The site on this (p)ppGpp synthase/HD superfamily hydrolase from Hyphomicrobiales posed a mixed chemical problem. Glycine-rich loops offered a binder much polar backbone and little side-chain bulk, while neighbouring helices presented methionines and aromatic rings. Lysines and acidic residues lay among both, so a partner had to accommodate opposite charges beside nonpolar surface.

Target sequence: MTYEAQLKKAIDIATKAHEGQSSKTGGPFIDHVRRVAEHVTGEDETLVAWLHDVVEKGPGWTFERLREEGFSQRVIDAVDAMSKRDGEDYFDFVRRSIESPLARPVKRADLTDNLAQMRQMGGDGGKFAEGLRILGETYPA

Starting nanobody (VHH) sequence: QVQLVESGGGLVQAGGSLRLSCAASGFTNGIYIMAWYRQAPGKEREWVAAIMSKTGSTKYADSVKGRFTISRDNAKNTVYLQMNSLKPEDTAVYYCYVEDYDDYWGQGTQVTVSA

Backbone model:
């Protein structure tokens, strides 16, 4: 499957999976996903960005279902790294995500978008600012 | 041990008012954002309003602007939704949402607005 076919499929999956979902600050959740995808480079990073919340937030989606759709194990493993597990400490989750070289730039874009959305509401960034600090200390520029 | 206790739902005539409350307890981290969502029968859950816990900044869905007011009592970790000028289309189960490092949902409280 070509990258273009994979990208079209990833966008279609994410759009359907997040249909009707709102972000915690309002607006369609798919807009967050699109902004994250727009802020990464590389083909696999872009696929991961579109899919990064599909398993966590999309009804009926699993990593095996993503494999059945034809995504590579490399992409699926990075989406898994981006997916918080039940009972996982939030900062342990951040550290796990950034250990994946493929997920790391996607996680950076994800945290950056969440931070920007929170600051637009007048917040101090909270856990998202701390997540970016952890990433920057672990993987300096 | 985290608990969200919602109250204030009920039956009201169109044009009437209700005040919803959600008391949050058991959080070991600082609460970051509190929000209300609603779900009408046969529809997806929709975001209604949010308040930033630290700054008190608020945001509203267009469908409720000017009619609904979200507020918070910081000392009680309680979020309120004052709903004025209620319409039949506001009929839904209203859910409290609270986030610290994790996200939490209340059980929902029914609001029914009769014509």

Residues were numbered sequentially along each chain, not by an antibody scheme. All structures were computed, and every effect was estimated from the modelled interface rather than measured. Each variant was made from, and compared with, the working design, meaning the best design up to that point.

## Variant 1: D102G

D102G, in CDR3, was predicted to impair binding. The binder's Asp102 had formed a salt bridge with target Lys84, whereas glycine kept no stable contact. The neighbouring binder residue Tyr101 also lost its backbone hydrogen bond to target Lys127, so a looser loop may have compounded the loss of charge. The mutation was discarded.

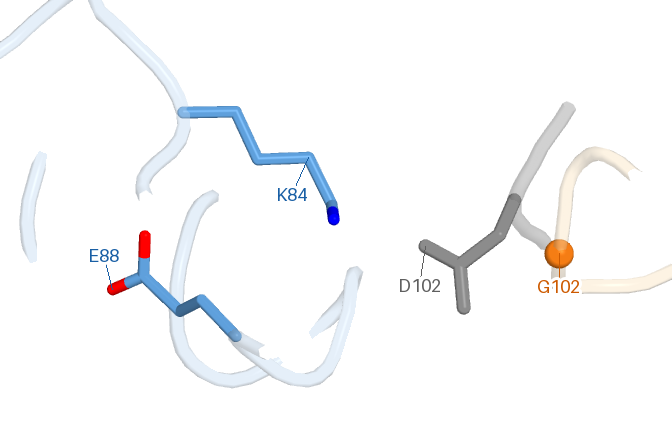
D102G, with the old side chain in gray, the new residue in orange and target Lys84 and Glu88 in blue. Each close-up shows one of several predicted models, with close polar atoms joined by dashes; the text counts only contacts that most of the models share.

## Variant 2: M52I

M52I, in CDR2, came out ahead in the prediction and entered the working design. Methionine had rested against target Met118 and Met121; isoleucine kept Met121 and exchanged Met118 for Gly123. Binder Ala50 and Tyr97 gained contact with target Met121 and Lys24, respectively, while binder Thr55 left target Gly122. The stiffer, branched side chain probably fitted this junction of helix and loop better.

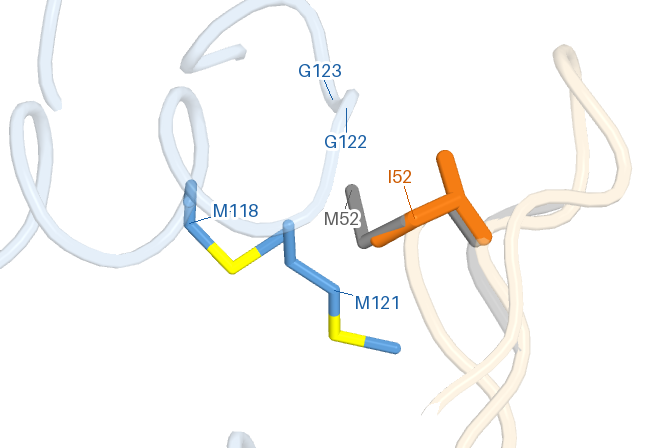
M52I beside target Met118, Met121, Gly122 and Gly123.

## Variant 3: I52V/Y97T

I52V/Y97T came out far behind in the prediction and was dropped. Binder Ile52 had touched target Met121 and Gly123, and Tyr97, in CDR3, had lain against target Lys24. Both mutations removed nonpolar surface, but the variant could not be placed reliably on the target, leaving the cause unresolved.

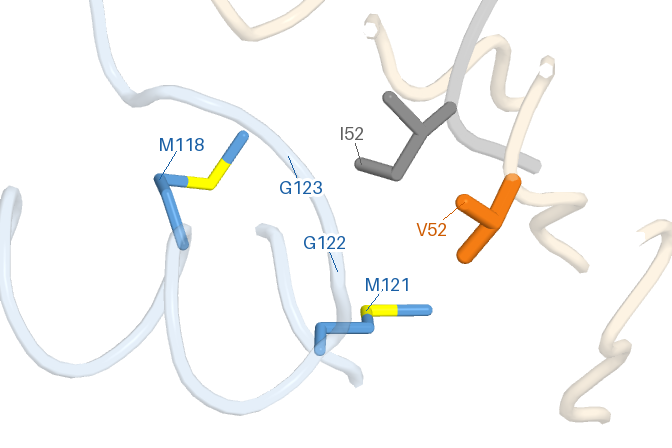
I52V with target Met118, Met121, Gly122 and Gly123.

## Variant 4: Y32F

Y32F, in CDR1, left predicted binding about level and was not adopted. Tyrosine had contacted target Met118, Gly126 and Phe128, whereas phenylalanine met Gly126 and Lys127. The backbone of binder Asp100 also gained a hydrogen bond to target Lys127. Either the hydroxyl contributed little, or the new contacts offset its loss.

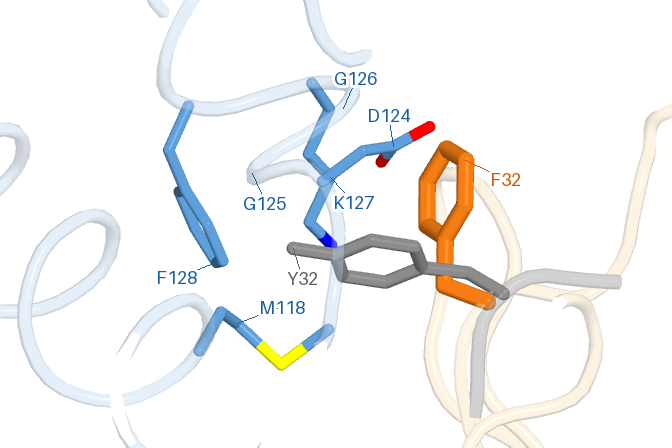
Y32F near target Met118, Gly126, Lys127 and Phe128.

## Variant 5: D102Q

D102Q was expected to hurt binding, and aspartate stayed. Glutamine traded the salt bridge with target Lys84 for hydrogen bonds to target Asp89 and the Tyr90 backbone. Target Lys127 gained packing from binder Glu99 and a salt bridge with binder Asp103, but again lost its hydrogen bond to the binder's Tyr101 backbone. In this background, the gains apparently did not repay the losses.

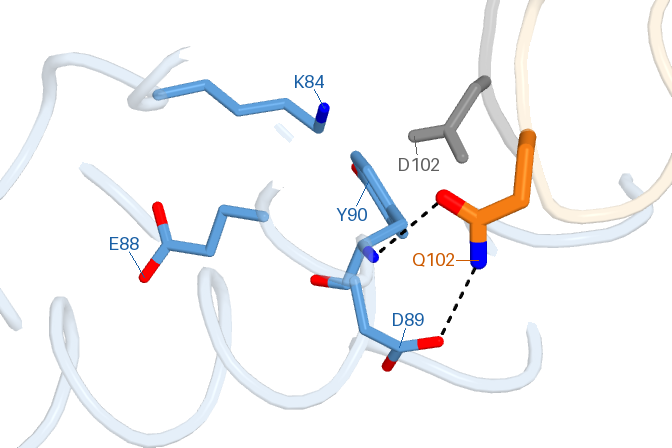
D102Q with target Lys84, Glu88, Asp89 and Tyr90.

## Variant 6: Y32D/S57T

Y32D/S57T was predicted to improve binding greatly, and both mutations were carried forward. Binder Asp32 kept the tyrosine's contact with target Met118, left Gly126 and Phe128 for Gly123 and Asp124, and hydrogen-bonded to the backbone of Asp124 and Gly125. A short carboxylate is well suited to accepting hydrogen bonds from a loop's exposed amides.

In CDR2, Thr57 only grazed target Met121, much as serine had. Among other shifts, binder Glu44 moved from target Gly20 to Pro59, and binder Tyr101 reached target Gly126. Asp32 seemed the likelier source of the gain, although neither mutation was tested alone.

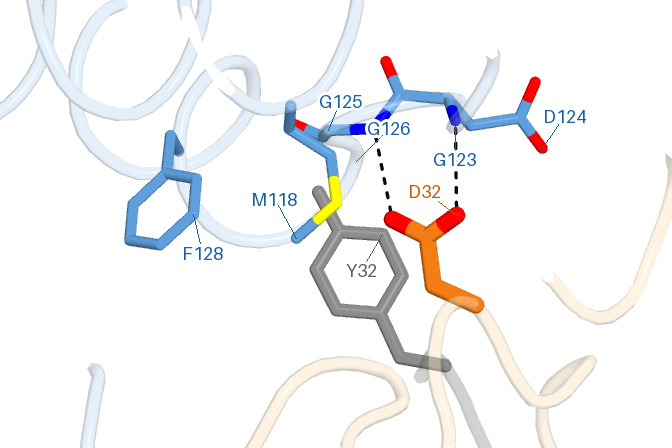
Y32D beside target Met118, Gly123, Asp124 and Gly125.

## Variant 7: Y97V/D102P

With Y97V/D102P, the design fell far behind in the prediction, and neither mutation was kept. Valine scarcely reached target Lys24, against which tyrosine had packed, and binder Glu99 lost its packing there too. Proline gave up the aspartate's salt bridge to target Lys84 and its hydrogen bond and packing with target Tyr90. Either loss, or proline's constraint on CDR3, could have been responsible.

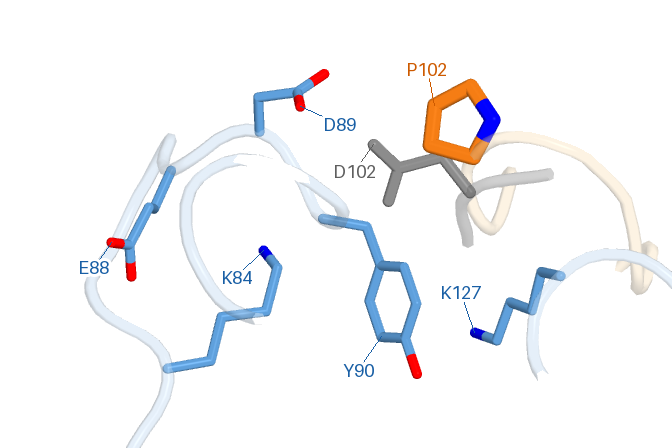
D102P with target Lys84, Asp89, Tyr90 and Lys127.

## Variant 8: I33A/T58G

I33A/T58G was expected to hurt binding severely and was set aside. In CDR1, Ile33 had spanned target Lys24 and Met118, while Thr58, in CDR2, had merely brushed target Met121. No dependable bound arrangement emerged for the variant. Lost hydrophobic bulk and a more flexible CDR2 were both plausible causes.

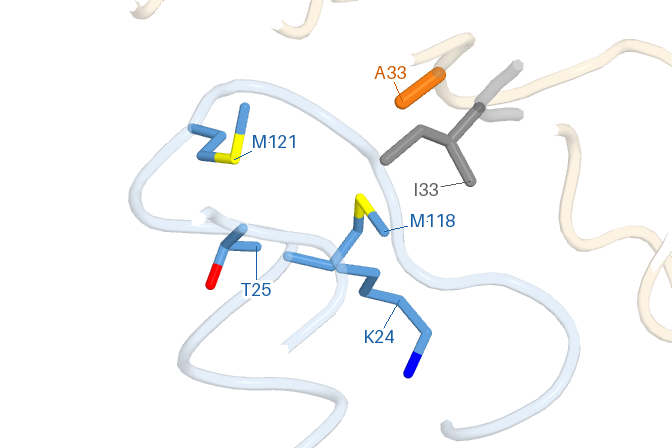
I33A near target Lys24, Thr25, Met118 and Met121.

## Variant 9: D32R/D103S

For D32R/D103S, a large impairment of binding was predicted, so the working design stood. Binder Asp32 had engaged the backbone of target Asp124 and Gly125, and Asp103, in CDR3, had paired with target Lys84 and Lys127. The new complex was too uncertain to interpret, but arginine could hardly have replaced a hydrogen-bond acceptor, nor serine a negative charge.

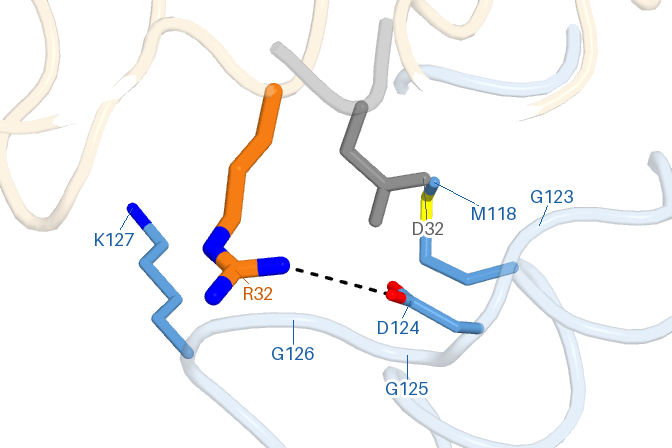
D32R with target Met118 and the stretch from Gly123 to Lys127.

## Variant 10: I52Y

I52Y came out far behind in the prediction and was rejected. Tyrosine kept the isoleucine's contacts with target Met121, Gly122 and Gly123, added Met118 and hydrogen-bonded to the Lys24 backbone. Binder Lys54 and Thr55 also gained backbone hydrogen bonds with target Gly122. However, binder Trp47 and Lys59 lost their hydrogen bonds to the backbone of target Lys24 and Thr25, respectively. The bulky ring seemed to have won its contacts by displacing more valuable ones.

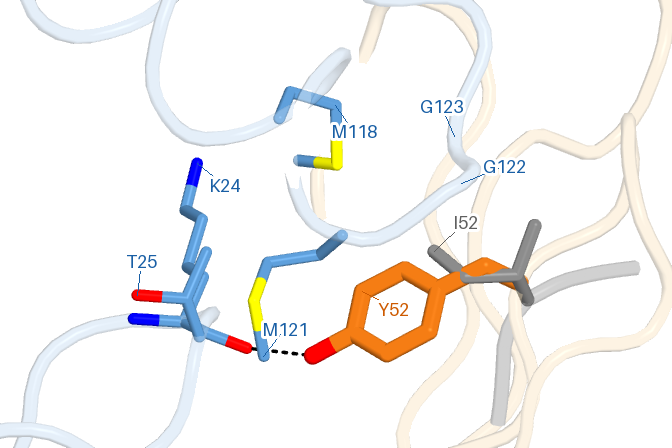
I52Y among target Lys24, Thr25, Met118, Met121, Gly122 and Gly123.

## Variant 11: D32E/Y101L

D32E/Y101L was predicted to impair binding and was not retained. Glutamate preserved the hydrogen bonds to the target backbone at Asp124 and Gly125, but lost packing against Gly123 and Asp124 and brought its charge near the latter's. In CDR3, leucine kept target Phe91 and gained packing and a backbone hydrogen bond with Lys127, while surrendering the tyrosine's contacts with Gly126 and Glu130. The longer acid, the missing ring or both may have loosened the fit.

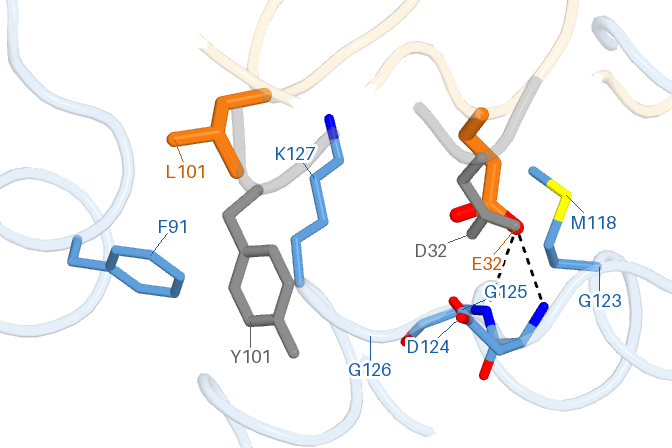
D32E/Y101L with target Phe91, Met118, Asp124, Gly125 and Lys127.

## Variant 12: I33L/D102Q

I33L/D102Q was expected to help binding and became the working design. Leucine kept the isoleucine's contact with target Met118 but not with Lys24. Glutamine preserved the packing and backbone hydrogen bond with target Tyr90, and replaced a like-charge approach to target Asp89 with a hydrogen bond. Target Lys84 lost its salt bridges to binder positions 102 and 103.

Relief of repulsion may have helped, yet D102Q alone had come out behind earlier. Either I33L supplied the gain, or glutamine's value depended on its background, which now also included Y32D/S57T.

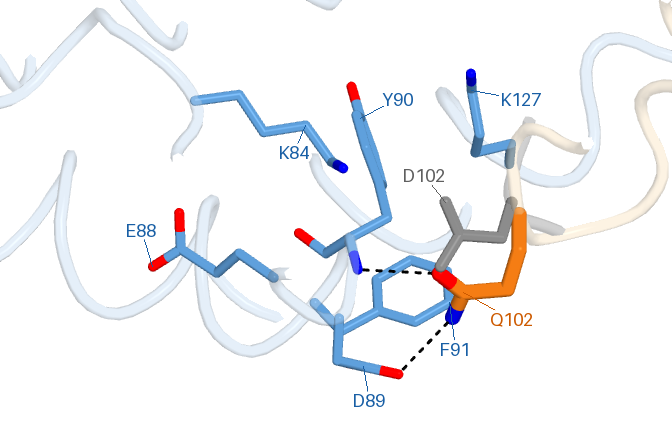
D102Q beside target Lys84, Asp89, Tyr90 and Phe91.

## Variant 13: D32Y/Q102D

D32Y/Q102D, restoring two starting residues, was predicted to impair binding greatly and was discarded. Binder Asp102 recovered its salt bridge with target Lys84 at the expense of hydrogen bonds to Asp89 and Tyr90. Binder Tyr32 turned to target Gly126 and Lys127, abandoning the Asp124 and Gly125 backbone, and binder Ile52 lost target Gly122 and Gly123. This was consistent with that loop being an important anchor, although the reversions were not separated.

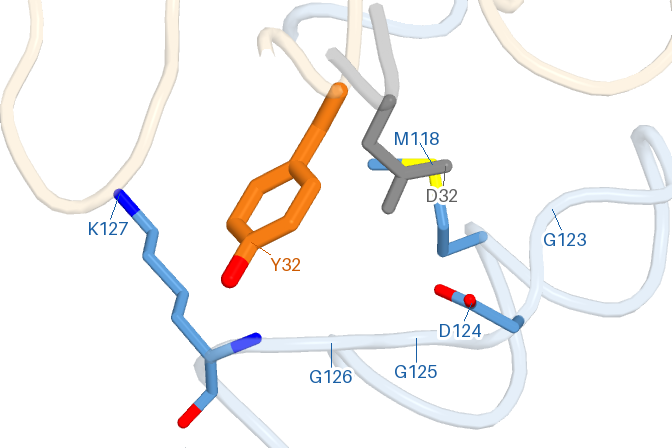
D32Y near target Met118, Asp124, Gly125, Gly126 and Lys127.

## Variant 14: L33D/K54H

The prediction put L33D/K54H far behind, and the working design was unchanged. Binder Leu33 had lain against target Met118, and Lys54, in CDR2, had formed a salt bridge with target Asp124. The variant yielded no trustworthy binding geometry. On chemical grounds, a carboxylate would have suited the methionine poorly, and a largely neutral histidine would have weakened the ion pair.

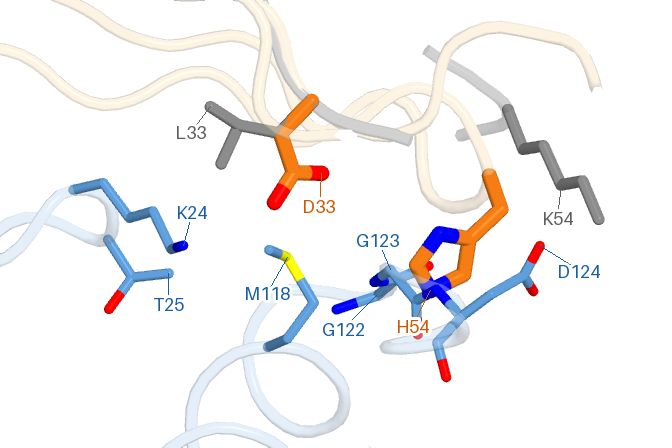
L33D/K54H laid onto the earlier design's pose, with target Lys24, Met118 and Asp124.

## Variant 15: D32N/Q102E

D32N/Q102E was expected to hurt binding badly and was dropped. Asparagine kept the hydrogen bond to the target's Asp124 backbone but lost that to Gly125, along with the aspartate's packing. Glutamate paired with target Lys84 and still bonded to the Tyr90 backbone, but placed negative charge near Asp89. A weaker hold on the loop and renewed repulsion may both have contributed.

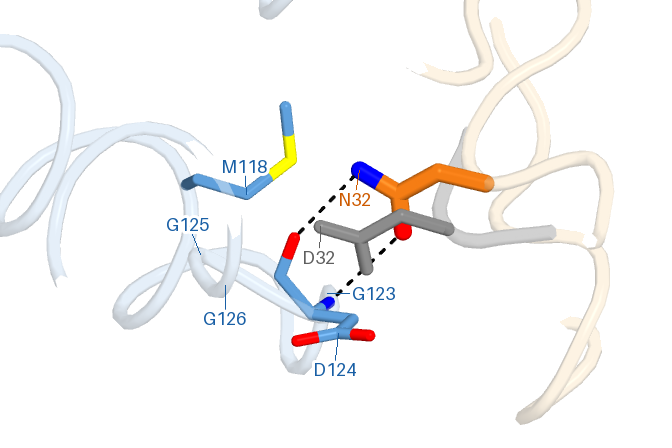
D32N with target Met118, Gly123, Asp124 and Gly125.

## Variant 16: I52T/Y101D

I52T/Y101D came out far behind in the prediction and was not kept. Binder Thr52 retained target Met121 and Gly122 but lost Gly123, and both it and binder Thr57 hydrogen-bonded to the Met121 backbone. Binder Tyr101 had covered target Phe91, Gly126, Lys127 and Glu130, whereas aspartate made only glancing contacts. The added polar bonds apparently could not replace the lost packing.

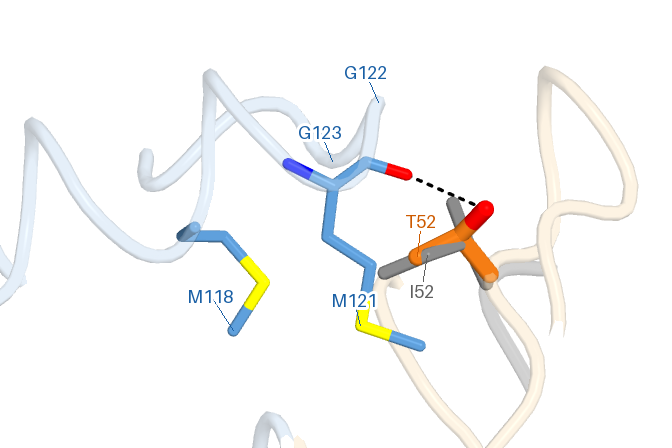
I52T beside target Met118, Met121, Gly122 and Gly123.

## The resulting design and the site's preferences

The best design overall was variant 12, which carried Y32D/I33L/M52I/S57T/D102Q. It came out far ahead of the starting nanobody in the prediction, with a confidently modelled interface.

Final sequence: QVQLVESGGGLVQAGGSLRLSCAASGFTNGIDLMAWYRQAPGKEREWVAAIISKTGTTKYADSVKGRFTISRDNAKNTVYLQMNSLKPEDTAVYYCYVEDYQDYWGQGTQVTVSA

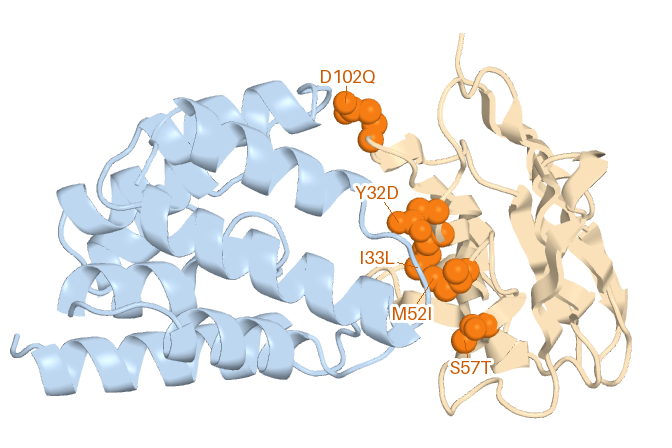
The whole final complex, with the target in pale blue, the binder in pale orange and side chains differing from the start as orange spheres.

The predictions favored a close fit to the target segment from Met118 to Gly125. On the binder, this meant a short carboxylate at position 32 to accept backbone hydrogen bonds, despite the nearby charge of target Asp124. It also meant an aliphatic side chain at 33 against target Met118, isoleucine at 52 against target Met121 to Gly123, and lysine at 54 opposite target Asp124. On the flanks, binder Trp47 and Lys59 held the backbone of target Lys24 and Thr25, an aromatic ring at 101 covered target Phe91, and acids at 99 and 103 paired with target lysines. Binder position 102 was best served by aspartate or glutamine, the choice possibly depending on context.

The predictions disfavored an aromatic ring at binder position 52 and glycine at 102. Less certainly, because these mutations came in pairs, they argued against replacing the binder's Asp32, Lys54 or Asp103, shrinking its side chains at 33, 52, 97 or 101, and placing proline or glutamate at 102. Overall, they favored side chains sized to engage the target's loop backbone while leaving neighbouring hydrogen bonds and nonpolar packing intact.